The surface that this nanobody covers on a reductase from Weissella is made of helical segments, a short stretch of strand and neighboring loops. It mixes hydrocarbon and aromatic side chains with charged groups and exposed backbone.

Target sequence: MLIIVRKDQSKIVMGLLSYSPNLPDILAVQREYDWYQSDDNRDILLWRDENTHHFTVLLGVARVYNSLVIRRIVFSPEVQPKQKLKLGRKIYQALQSQYPDQVIMGSIATQKFVTKWRDMQ

Starting nanobody: QLQLVETGGGLVKPGGSLRLSCVVSGFESIFFHMAWVRQAPGKELEWVSSIVLYMEMTYYEDSVKGRFTISTDNAKNTLYLQMSSLKPEDTAVYYCARDVFGGYKYDYWGQGTQVTVSS

Modelled complex:
């Protein structure tokens, strides 16, 4: 289940962001979090597992014109590598349902994953 | 020079408990990911649990949720794995490891400690 982050979920968000390979310390994690909070066109989304109710995936997204740009994709350690593609497909379908008028796309860093999620539909 | 030393393994009956310890020494970054990983005889390495020390966020493999607890004692530079309701399937060598920037790229490992669960 895909959830837009509330203000009171900052610990969960920062914990997941810390698993981003290009955020090497707490200051980098904090700056990334603040960047999303600084603009109404930016959101952090969490995927809650239907069975465990744990937040297992973080997406950083930005609305740019008629596009929803997935800028960051972070899986928690609880997601097995073999599960990531099937889970990505579910997330993509949820994004389409929640943002029906937006073109879902990736950034330079994420587009290859977003393409795989889309093409497996 | 980061060093990891595991202790606390042993033989225990099904339903029993053990606490594994991992003493961490050396310089550490402000930000720190640690994990417990295990290997049963003839099996591949299996991730068990992870902690993000600064934020105290914890994560568990499905089969150990509710039975195992990862924690730290910062004053002693020690990572723990409290194991309860142990099953024969938990028999393995348990390693503590550092996860390089959260990518499941373990660059430092301990020597491992044997946990055997049998009647």
């Amino acid at each position: 289940m895909l959830i837009i982050v509330r203000k009171d979920q900052s610990k969960i968000v920062m914990g997941l962001l810390s698993y981003s390979p290009n955020l090497p310390d707490i200051l980098a994690v904090q700056r990334e979090y603040d960047w999303y909070q600084s603009d109404d066109n930016r959101d952090i989304l969490l995927w809650r597992d239907e069975n465990t109710h744990h937040f297992t995936v973080l997406l950083g997204v930005a609305r740019v014109y008629n596009s929803l740009v997935i800028r960051r994709i972070v899986f928690s350690p609880e997601v097995q590598p073999k599960q990531k593609l099937k889970l990505g497909r579910k997330i993509y379908q949820a994004l389409q349902s929640q943002y029906p008028d937006q073109v879902i796309m990736g950034s330079i860093a994420t587009q290859k994953f977003v393409t795989k999620w889309r093409d497996m539909q | 020079q980061l060093q990891l030393v595991e202790t606390g393994g042993g033989l225990v009956k099904p339903g029993g408990s053990l606490r594994l310890s991992c003493v961490v020494s050396g310089f550490e970054s402000i930000f720190f990911h640690m994990a417990w990983v295990r290997q049963a005889p003839g099996k591949e390495l299996e991730w068990v649990s992870s902690i993000v020390l600064y934020m105290e966020m914890t994560y568990y493999e499905d089969s150990v949720k509710g039975r195992f607890t990862i924690s730290t004692d910062n004053a002693k530079n020690t990572l723990y794995l409290q194991m309860s309701s142990l099953k024969p399937e938990d028999t393995a060598v348990y390693y503590c490891a550092r996860d390089v920037f959260g990518g499941y790229k373990y660059d430092y490992w301990g020597q491992g400690t044997q946990v055997t669960v049998s009647s």

All structures here are modeled, and every effect on binding is a prediction, not a measurement. Each variant is made from the incumbent, the best design so far, and compared with it.

With glutamate in place of Met55 in CDR2, the nanobody is predicted to bind worse. The methionine rests against target Met14 and Ile26, whereas the variant cannot be placed reliably on the target. A carboxylate probably gains little from these nonpolar neighbors to repay its loss of water. Methionine stays.

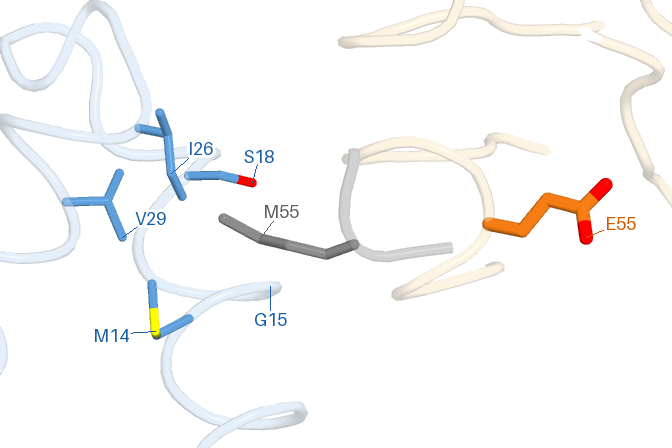
Glutamate (orange) in place of Met55 (gray), laid onto the earlier pose, with target residues including Met14 and Ile26 in blue. The close-ups each come from a single predicted structure, whose polar contacts are dashed; the discussion ignores those that don't recur across predictions.

Phenylalanine in place of Met55 gives a much higher predicted affinity. The ring keeps the contact with target Met14 and exchanges Ile26 for Gly15, Ser18 and Val29. Glycine leaves a hollow on the side of a helix, and a broad, flat ring plausibly covers this one better than a slender methionine does. This variant becomes the incumbent.

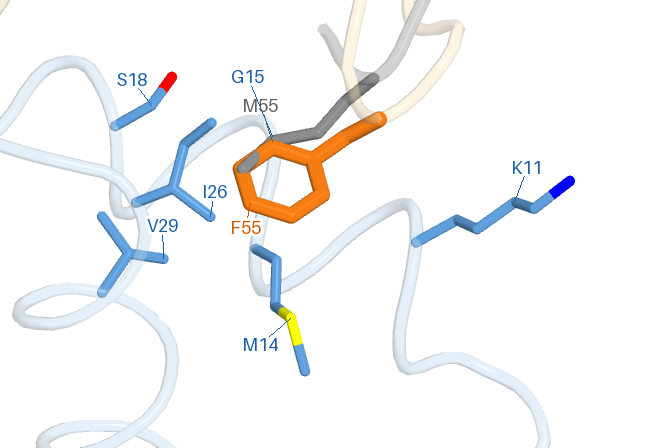
Phenylalanine in place of Met55, with target Met14, Gly15, Ser18, Ile26 and Val29.

Phenylalanine in place of Tyr106 in CDR3 leaves predicted affinity about the same. Neither ring touches the target consistently, so the hydroxyl seems to matter little. Binder Tyr104 picks up a contact with target Gln80, without evident benefit, and the incumbent stands.

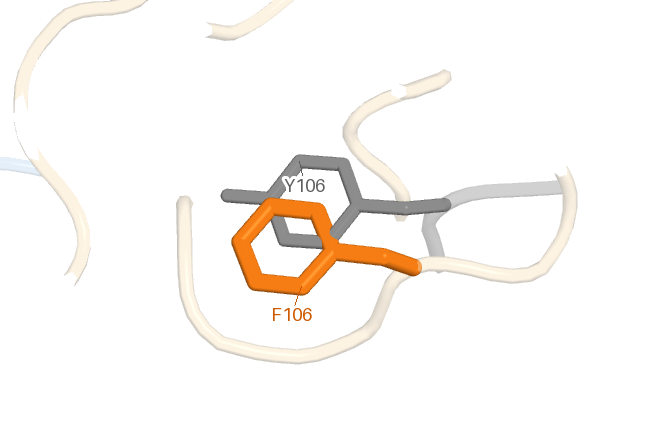
Phenylalanine in place of Tyr106, with no target residue near enough to be drawn.

A variant with histidine in place of Met57 in CDR2 is predicted to bind far worse. Methionine lies along target Lys11, Ile12 and Gly15, and with histidine no dependable binding arrangement emerges. A flexible, nonpolar chain can presumably follow this helix in a way that a rigid, polar ring cannot. Met57 is retained.

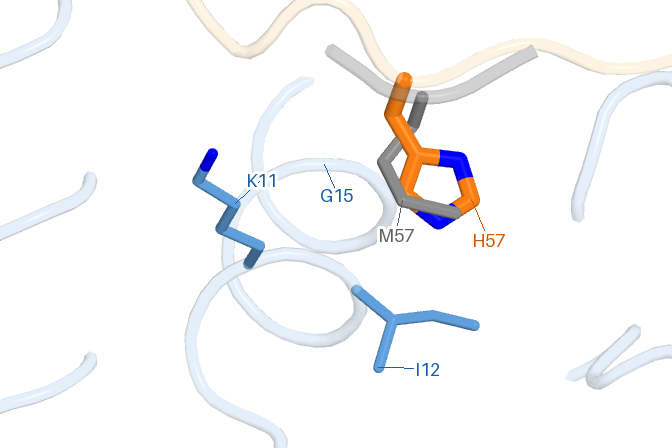
Histidine in place of Met57, beside target Lys11, Ile12 and Gly15.

With serine in place of Phe32 in CDR1, predicted affinity is higher. Neither residue has a lasting contact with the target, and the neighboring binder His33 loses its packing against target Ser18, so the contacts do not explain the gain. Ser32 is carried forward.

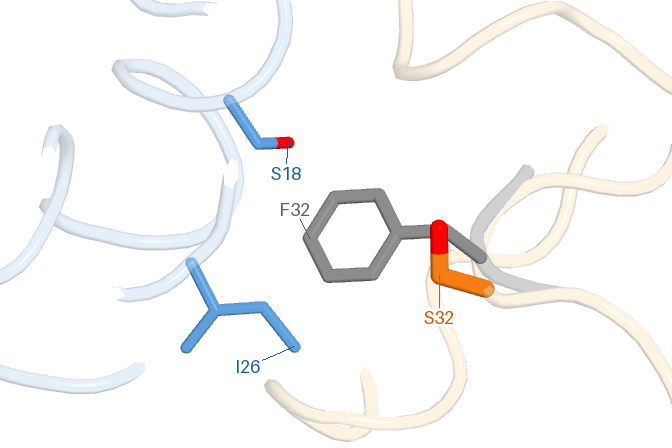
Serine in place of Phe32, near target Ser18 and Ile26.

Combining phenylalanine in place of Ser32, serine in place of Asp99 and phenylalanine in place of Tyr106 lowers predicted affinity. Phe32 now reaches target Ile26, position 99 in CDR3 loses its faint contact with target Tyr19, and position 106 remains disengaged. Binder His33 regains its packing against target Ser18, and binder Tyr104 forms a hydrogen bond to the backbone of target Phe75. Added contacts thus need not mean a better design, and the incumbent is kept.

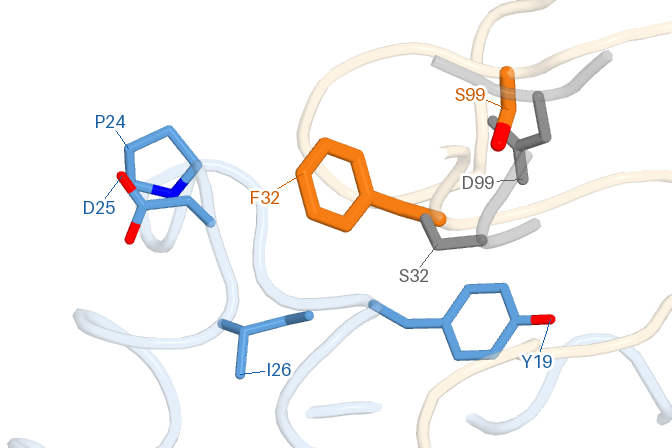
Phenylalanine in place of Ser32 and serine in place of Asp99, with target Tyr19, Pro24, Asp25 and Ile26.

A variant carrying threonine in place of Val52, tryptophan in place of Tyr54 and phenylalanine in place of Gly102 is predicted to bind much worse. In CDR2, Thr52 still meets target Tyr19, and Trp54 extends from target Ile26 to Asp25 as well. In CDR3, Phe102 only grazes target Tyr19, while the adjacent Phe101 loses target Ser18 and Pro24. Extra bulk may displace that loop, but no single mutation can be blamed. None is adopted.

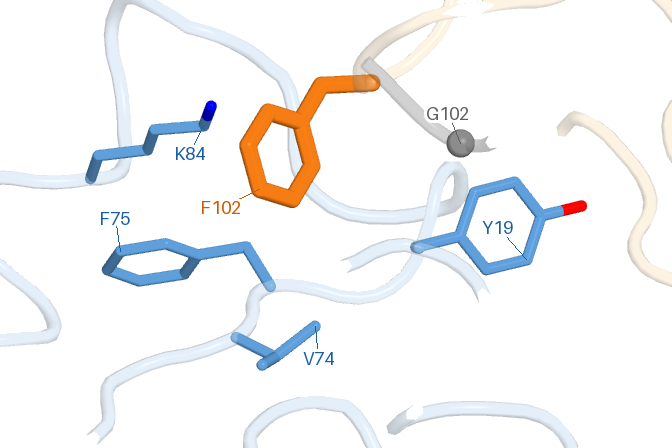
Phenylalanine in place of Gly102, with the old binder laid onto the new pose near target Tyr19, Val74, Phe75 and Lys84.

With serine in place of Asp99 as the only mutation, predicted affinity is lower. The aspartate's marginal contact with target Tyr19 disappears, binder Met57 loses target Gly15, and framework Lys65 stops packing against target Glu78. Binder His33 and Tyr104 again gain contacts with target Ser18 and Phe75, respectively. Such scattered changes suggest an indirect effect on how the nanobody sits. The incumbent is unchanged.

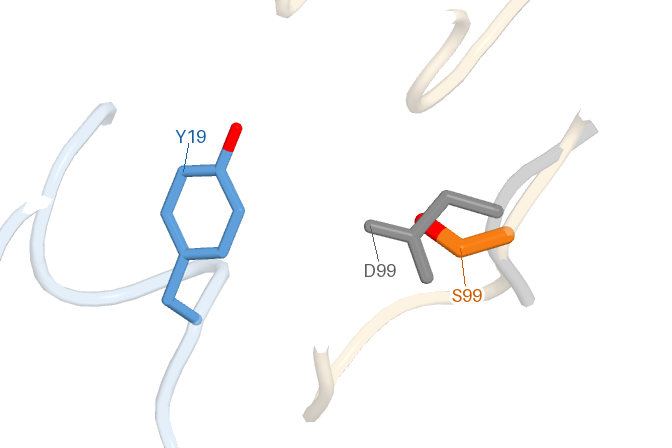
Serine in place of Asp99, near target Tyr19.

Given valine in place of Leu53, serine in place of Asp99 and phenylalanine in place of Tyr106, the nanobody is predicted to bind better. None of the new side chains holds a contact with the target. In CDR1, however, Phe31 gains target Ile26, and His33 both packs against target Ser18 and hydrogen-bonds to its backbone, although binder Lys65 loses its packing with target Glu78. The loops may settle differently. Ser99 alone is unfavorable and Phe106 alone neutral, but Val53 in CDR2 is not tested separately, so the gain belongs to the combination. All three mutations enter the incumbent.

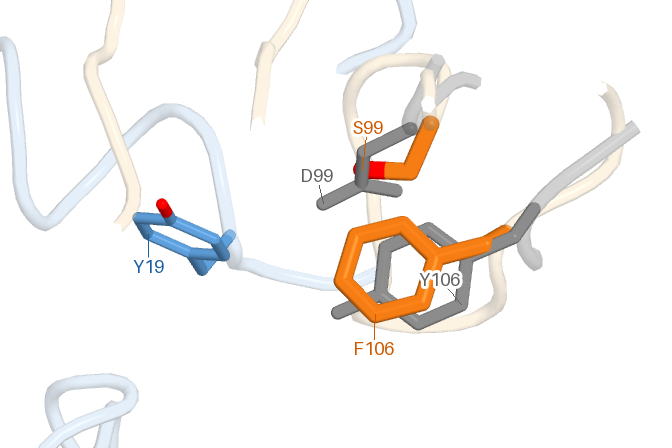
Serine in place of Asp99 and phenylalanine in place of Tyr106, with target Tyr19.

Lysine in place of Gly102 gives a lower predicted affinity. Both residues form a hydrogen bond from their backbone to that of target Ser18, and lysine also touches target Pro21. Binder His33, however, loses its own bond to the Ser18 backbone, which may outweigh the added packing. Glycine stays.

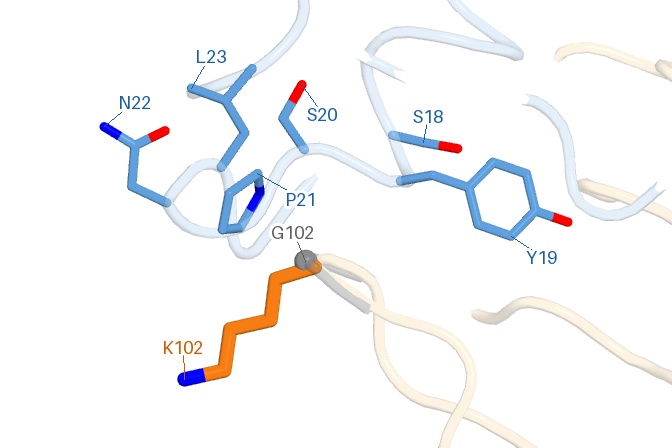
Lysine in place of Gly102, beside target Ser18, Tyr19, Ser20 and Pro21.

With aspartate in place of Tyr59 in CDR2, predicted affinity is far lower. Tyrosine spans target Leu16, Tyr19, Ser76, Pro77 and Glu78, bridging helix and loop. Aspartate reaches only Glu78, bringing negative charges together. Binder Met57 also shifts from target Lys11 and Ile12 to Leu16 and Tyr19. Lost packing and repulsion probably both contribute, and the mutation is dropped.

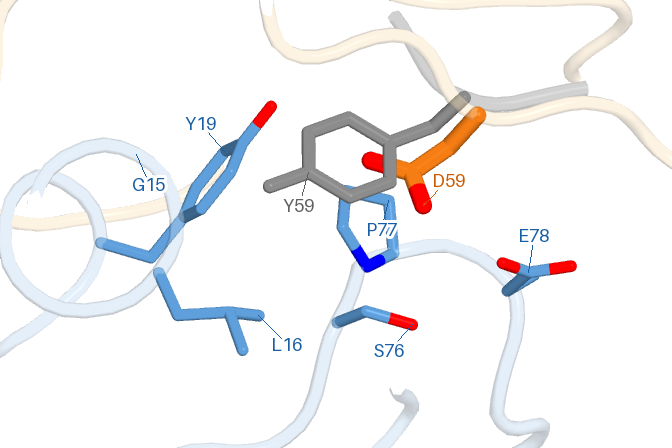
Aspartate in place of Tyr59, with target Leu16, Tyr19, Ser76, Pro77 and Glu78.

The variant with tyrosine in place of Val52 is predicted to bind far worse. Valine fits against target Gly15 and Tyr19, while the variant has no well-defined position on the target. The space probably suits a compact side chain and cannot hold an aromatic ring. Val52 remains.

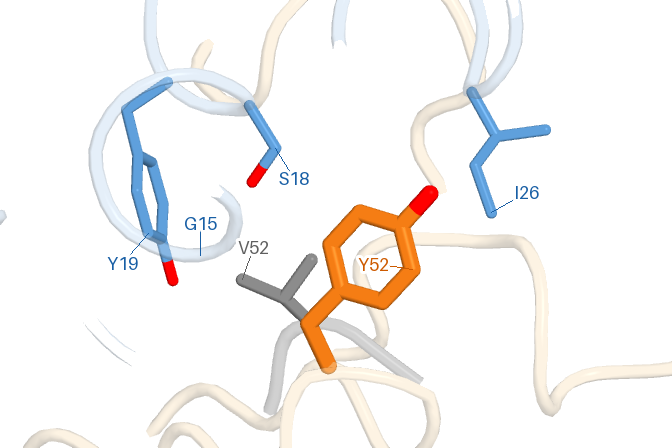
Tyrosine in place of Val52, with target Gly15, Ser18, Tyr19 and Ile26.

Threonine in place of Gly103 in CDR3 makes no appreciable difference to predicted affinity. Glycine only brushes target Ser18 and Tyr19, and threonine only Tyr19. The position appears to tolerate a small side chain without profiting from it, so the incumbent stands.

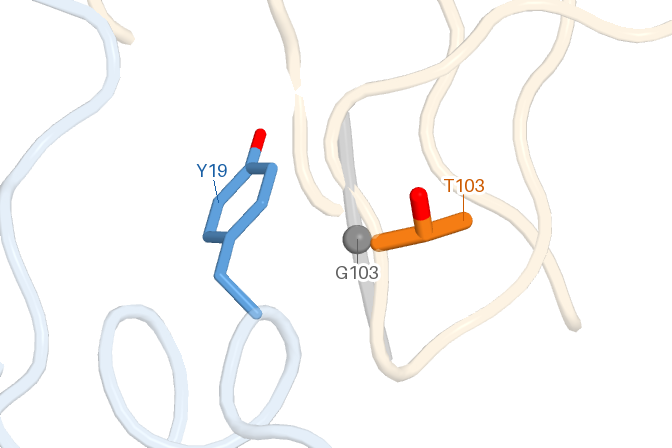
Threonine in place of Gly103, near target Tyr19.

Putting asparagine in place of Tyr54 sharply lowers predicted affinity. Both side chains touch target Ile26, but binder Val52 loses target Gly15 in the variant. A small, polar amide is likely a poorer partner for isoleucine than an aromatic face, even though the contact persists. Tyrosine is kept.

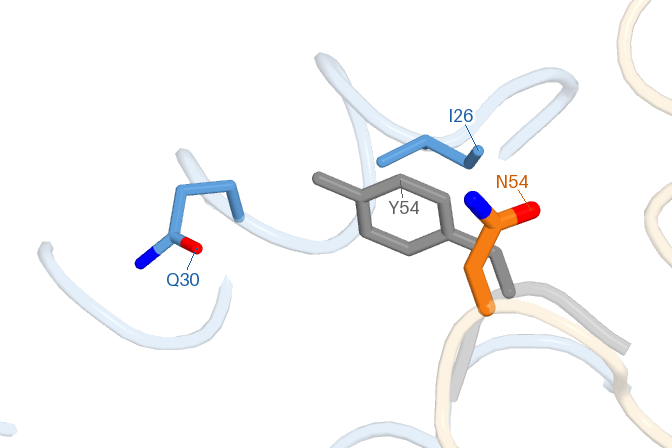
Asparagine in place of Tyr54, beside target Ile26 and Gln30.

With tryptophan in place of Val52, asparagine in place of Phe101 and serine in place of Gly102, the nanobody is predicted to bind much worse. In the incumbent, Val52 meets target Gly15 and Tyr19, Phe101 covers target Ser18, Pro24, Asp25, Ile26 and Val29, and Gly102 bonds to the target backbone at Ser18. The variant yields no trustworthy complex. Crowding at position 52 and loss of the ring at 101 are plausible causes, but the effects cannot be separated. All three mutations are set aside.

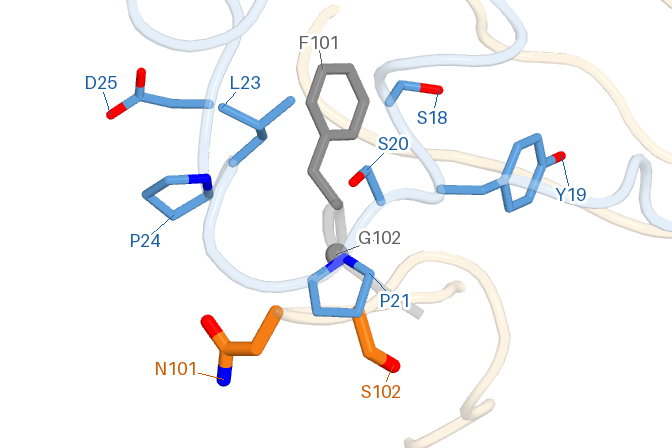
Asparagine in place of Phe101 and serine in place of Gly102, laid onto the earlier pose near target Ser18, Tyr19, Pro24 and Asp25.

Valine in place of Phe55 gives a much lower predicted affinity. The ring in the incumbent touches target Met14, Gly15, Val29 and Gln30, of which valine reaches only Met14. The losses spread: binder Phe31 leaves target Ile26, binder Val52 leaves target Gly15, and the salt bridge from binder Glu56 to target Lys11 breaks. Nonpolar character apparently needs sufficient reach here, and Phe55 stays.

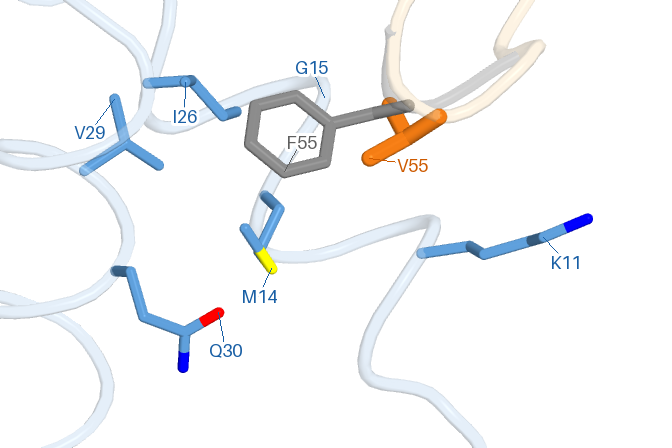
Valine in place of Phe55, with target Lys11, Met14, Gly15, Val29 and Gln30.

A variant with lysine in place of Phe55 is predicted to bind far worse. The ring's packing between the target helices gives way to a complex too uncertain to interpret. Lysine has length, but would bring a charge into a largely nonpolar patch near target Lys11. Taken with the glutamate variant, this suggests that neither sign of charge suits the site. The incumbent is retained.

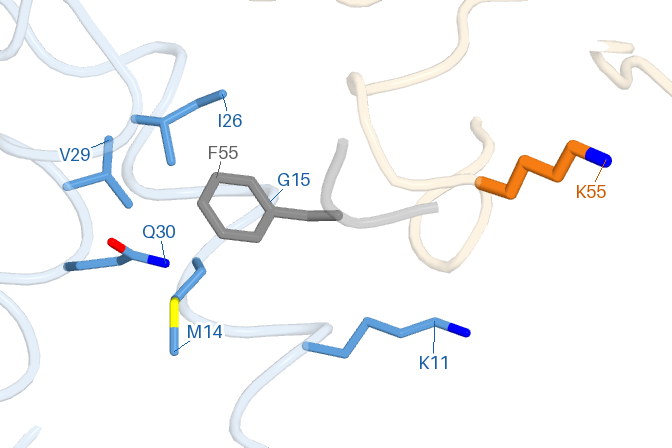
Lysine in place of Phe55, laid onto the earlier pose near target Lys11, Met14, Gly15 and Val29.

With histidine in place of Tyr59, predicted affinity is much lower. Histidine keeps target Tyr19, Pro77 and Glu78 and adds a hydrogen bond to Tyr19, but misses Leu16 and Ser76. Binder Met57 trades target Lys11 for Leu16, binder Val52 loses target Gly15, and binder Lys65 loses its hydrogen bond to target His54. As with aspartate, a smaller side chain seems unable to fill the space between helix and loop. Tyr59 stays.

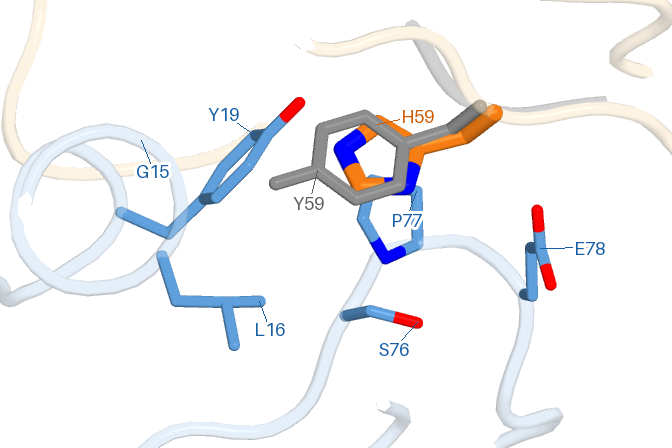
Histidine in place of Tyr59, with target Leu16, Tyr19, Ser76, Pro77 and Glu78.

The best design overall has serine in place of Phe32, valine in place of Leu53, phenylalanine in place of Met55, serine in place of Asp99 and phenylalanine in place of Tyr106. It is predicted to bind far better than the starting nanobody, and its interface is modeled with confidence.

Final nanobody: QLQLVETGGGLVKPGGSLRLSCVVSGFESIFSHMAWVRQAPGKELEWVSSIVVYFEMTYYEDSVKGRFTISTDNAKNTLYLQMSSLKPEDTAVYYCARSVFGGYKFDYWGQGTQVTVSS

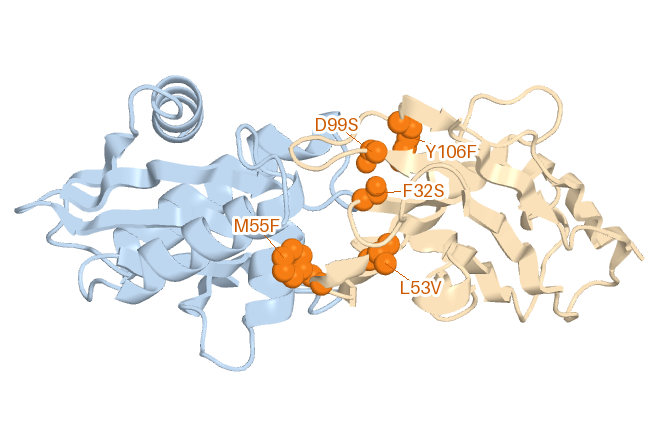
The final complex, with the target in pale blue, the nanobody in pale orange and the side chains that differ from the start as orange spheres.

Against this target, the predictions favor a closely fitted, largely nonpolar CDR2. They prefer phenylalanine at binder position 55 over target Met14, Gly15 and Val29, and tyrosine at 59 between target Tyr19 and the Ser76 to Glu78 loop. Around these, they favor a compact valine at 52, an aromatic ring at 54 against target Ile26, and a flexible methionine at 57. In CDR3, Phe101 supplies broad packing, and glycine is the best of the residues tried at 102.

Polar contacts complete the modeled interface, though most are not tested directly. Binder His33 and Gly102 hydrogen-bond to target Ser18, binder Glu56 pairs with target Lys11, and framework Tyr60 and Lys65 hold target Glu78, with framework Trp47 packed alongside. Away from direct contact, the predictions favor binder Ser32 and the combination of Val53, Ser99 and Phe106. They disfavor a charged or short side chain at 55, a bulky ring at 52, histidine at 57, and smaller polar residues at 54 or 59, including an acid at 59 beside target Glu78.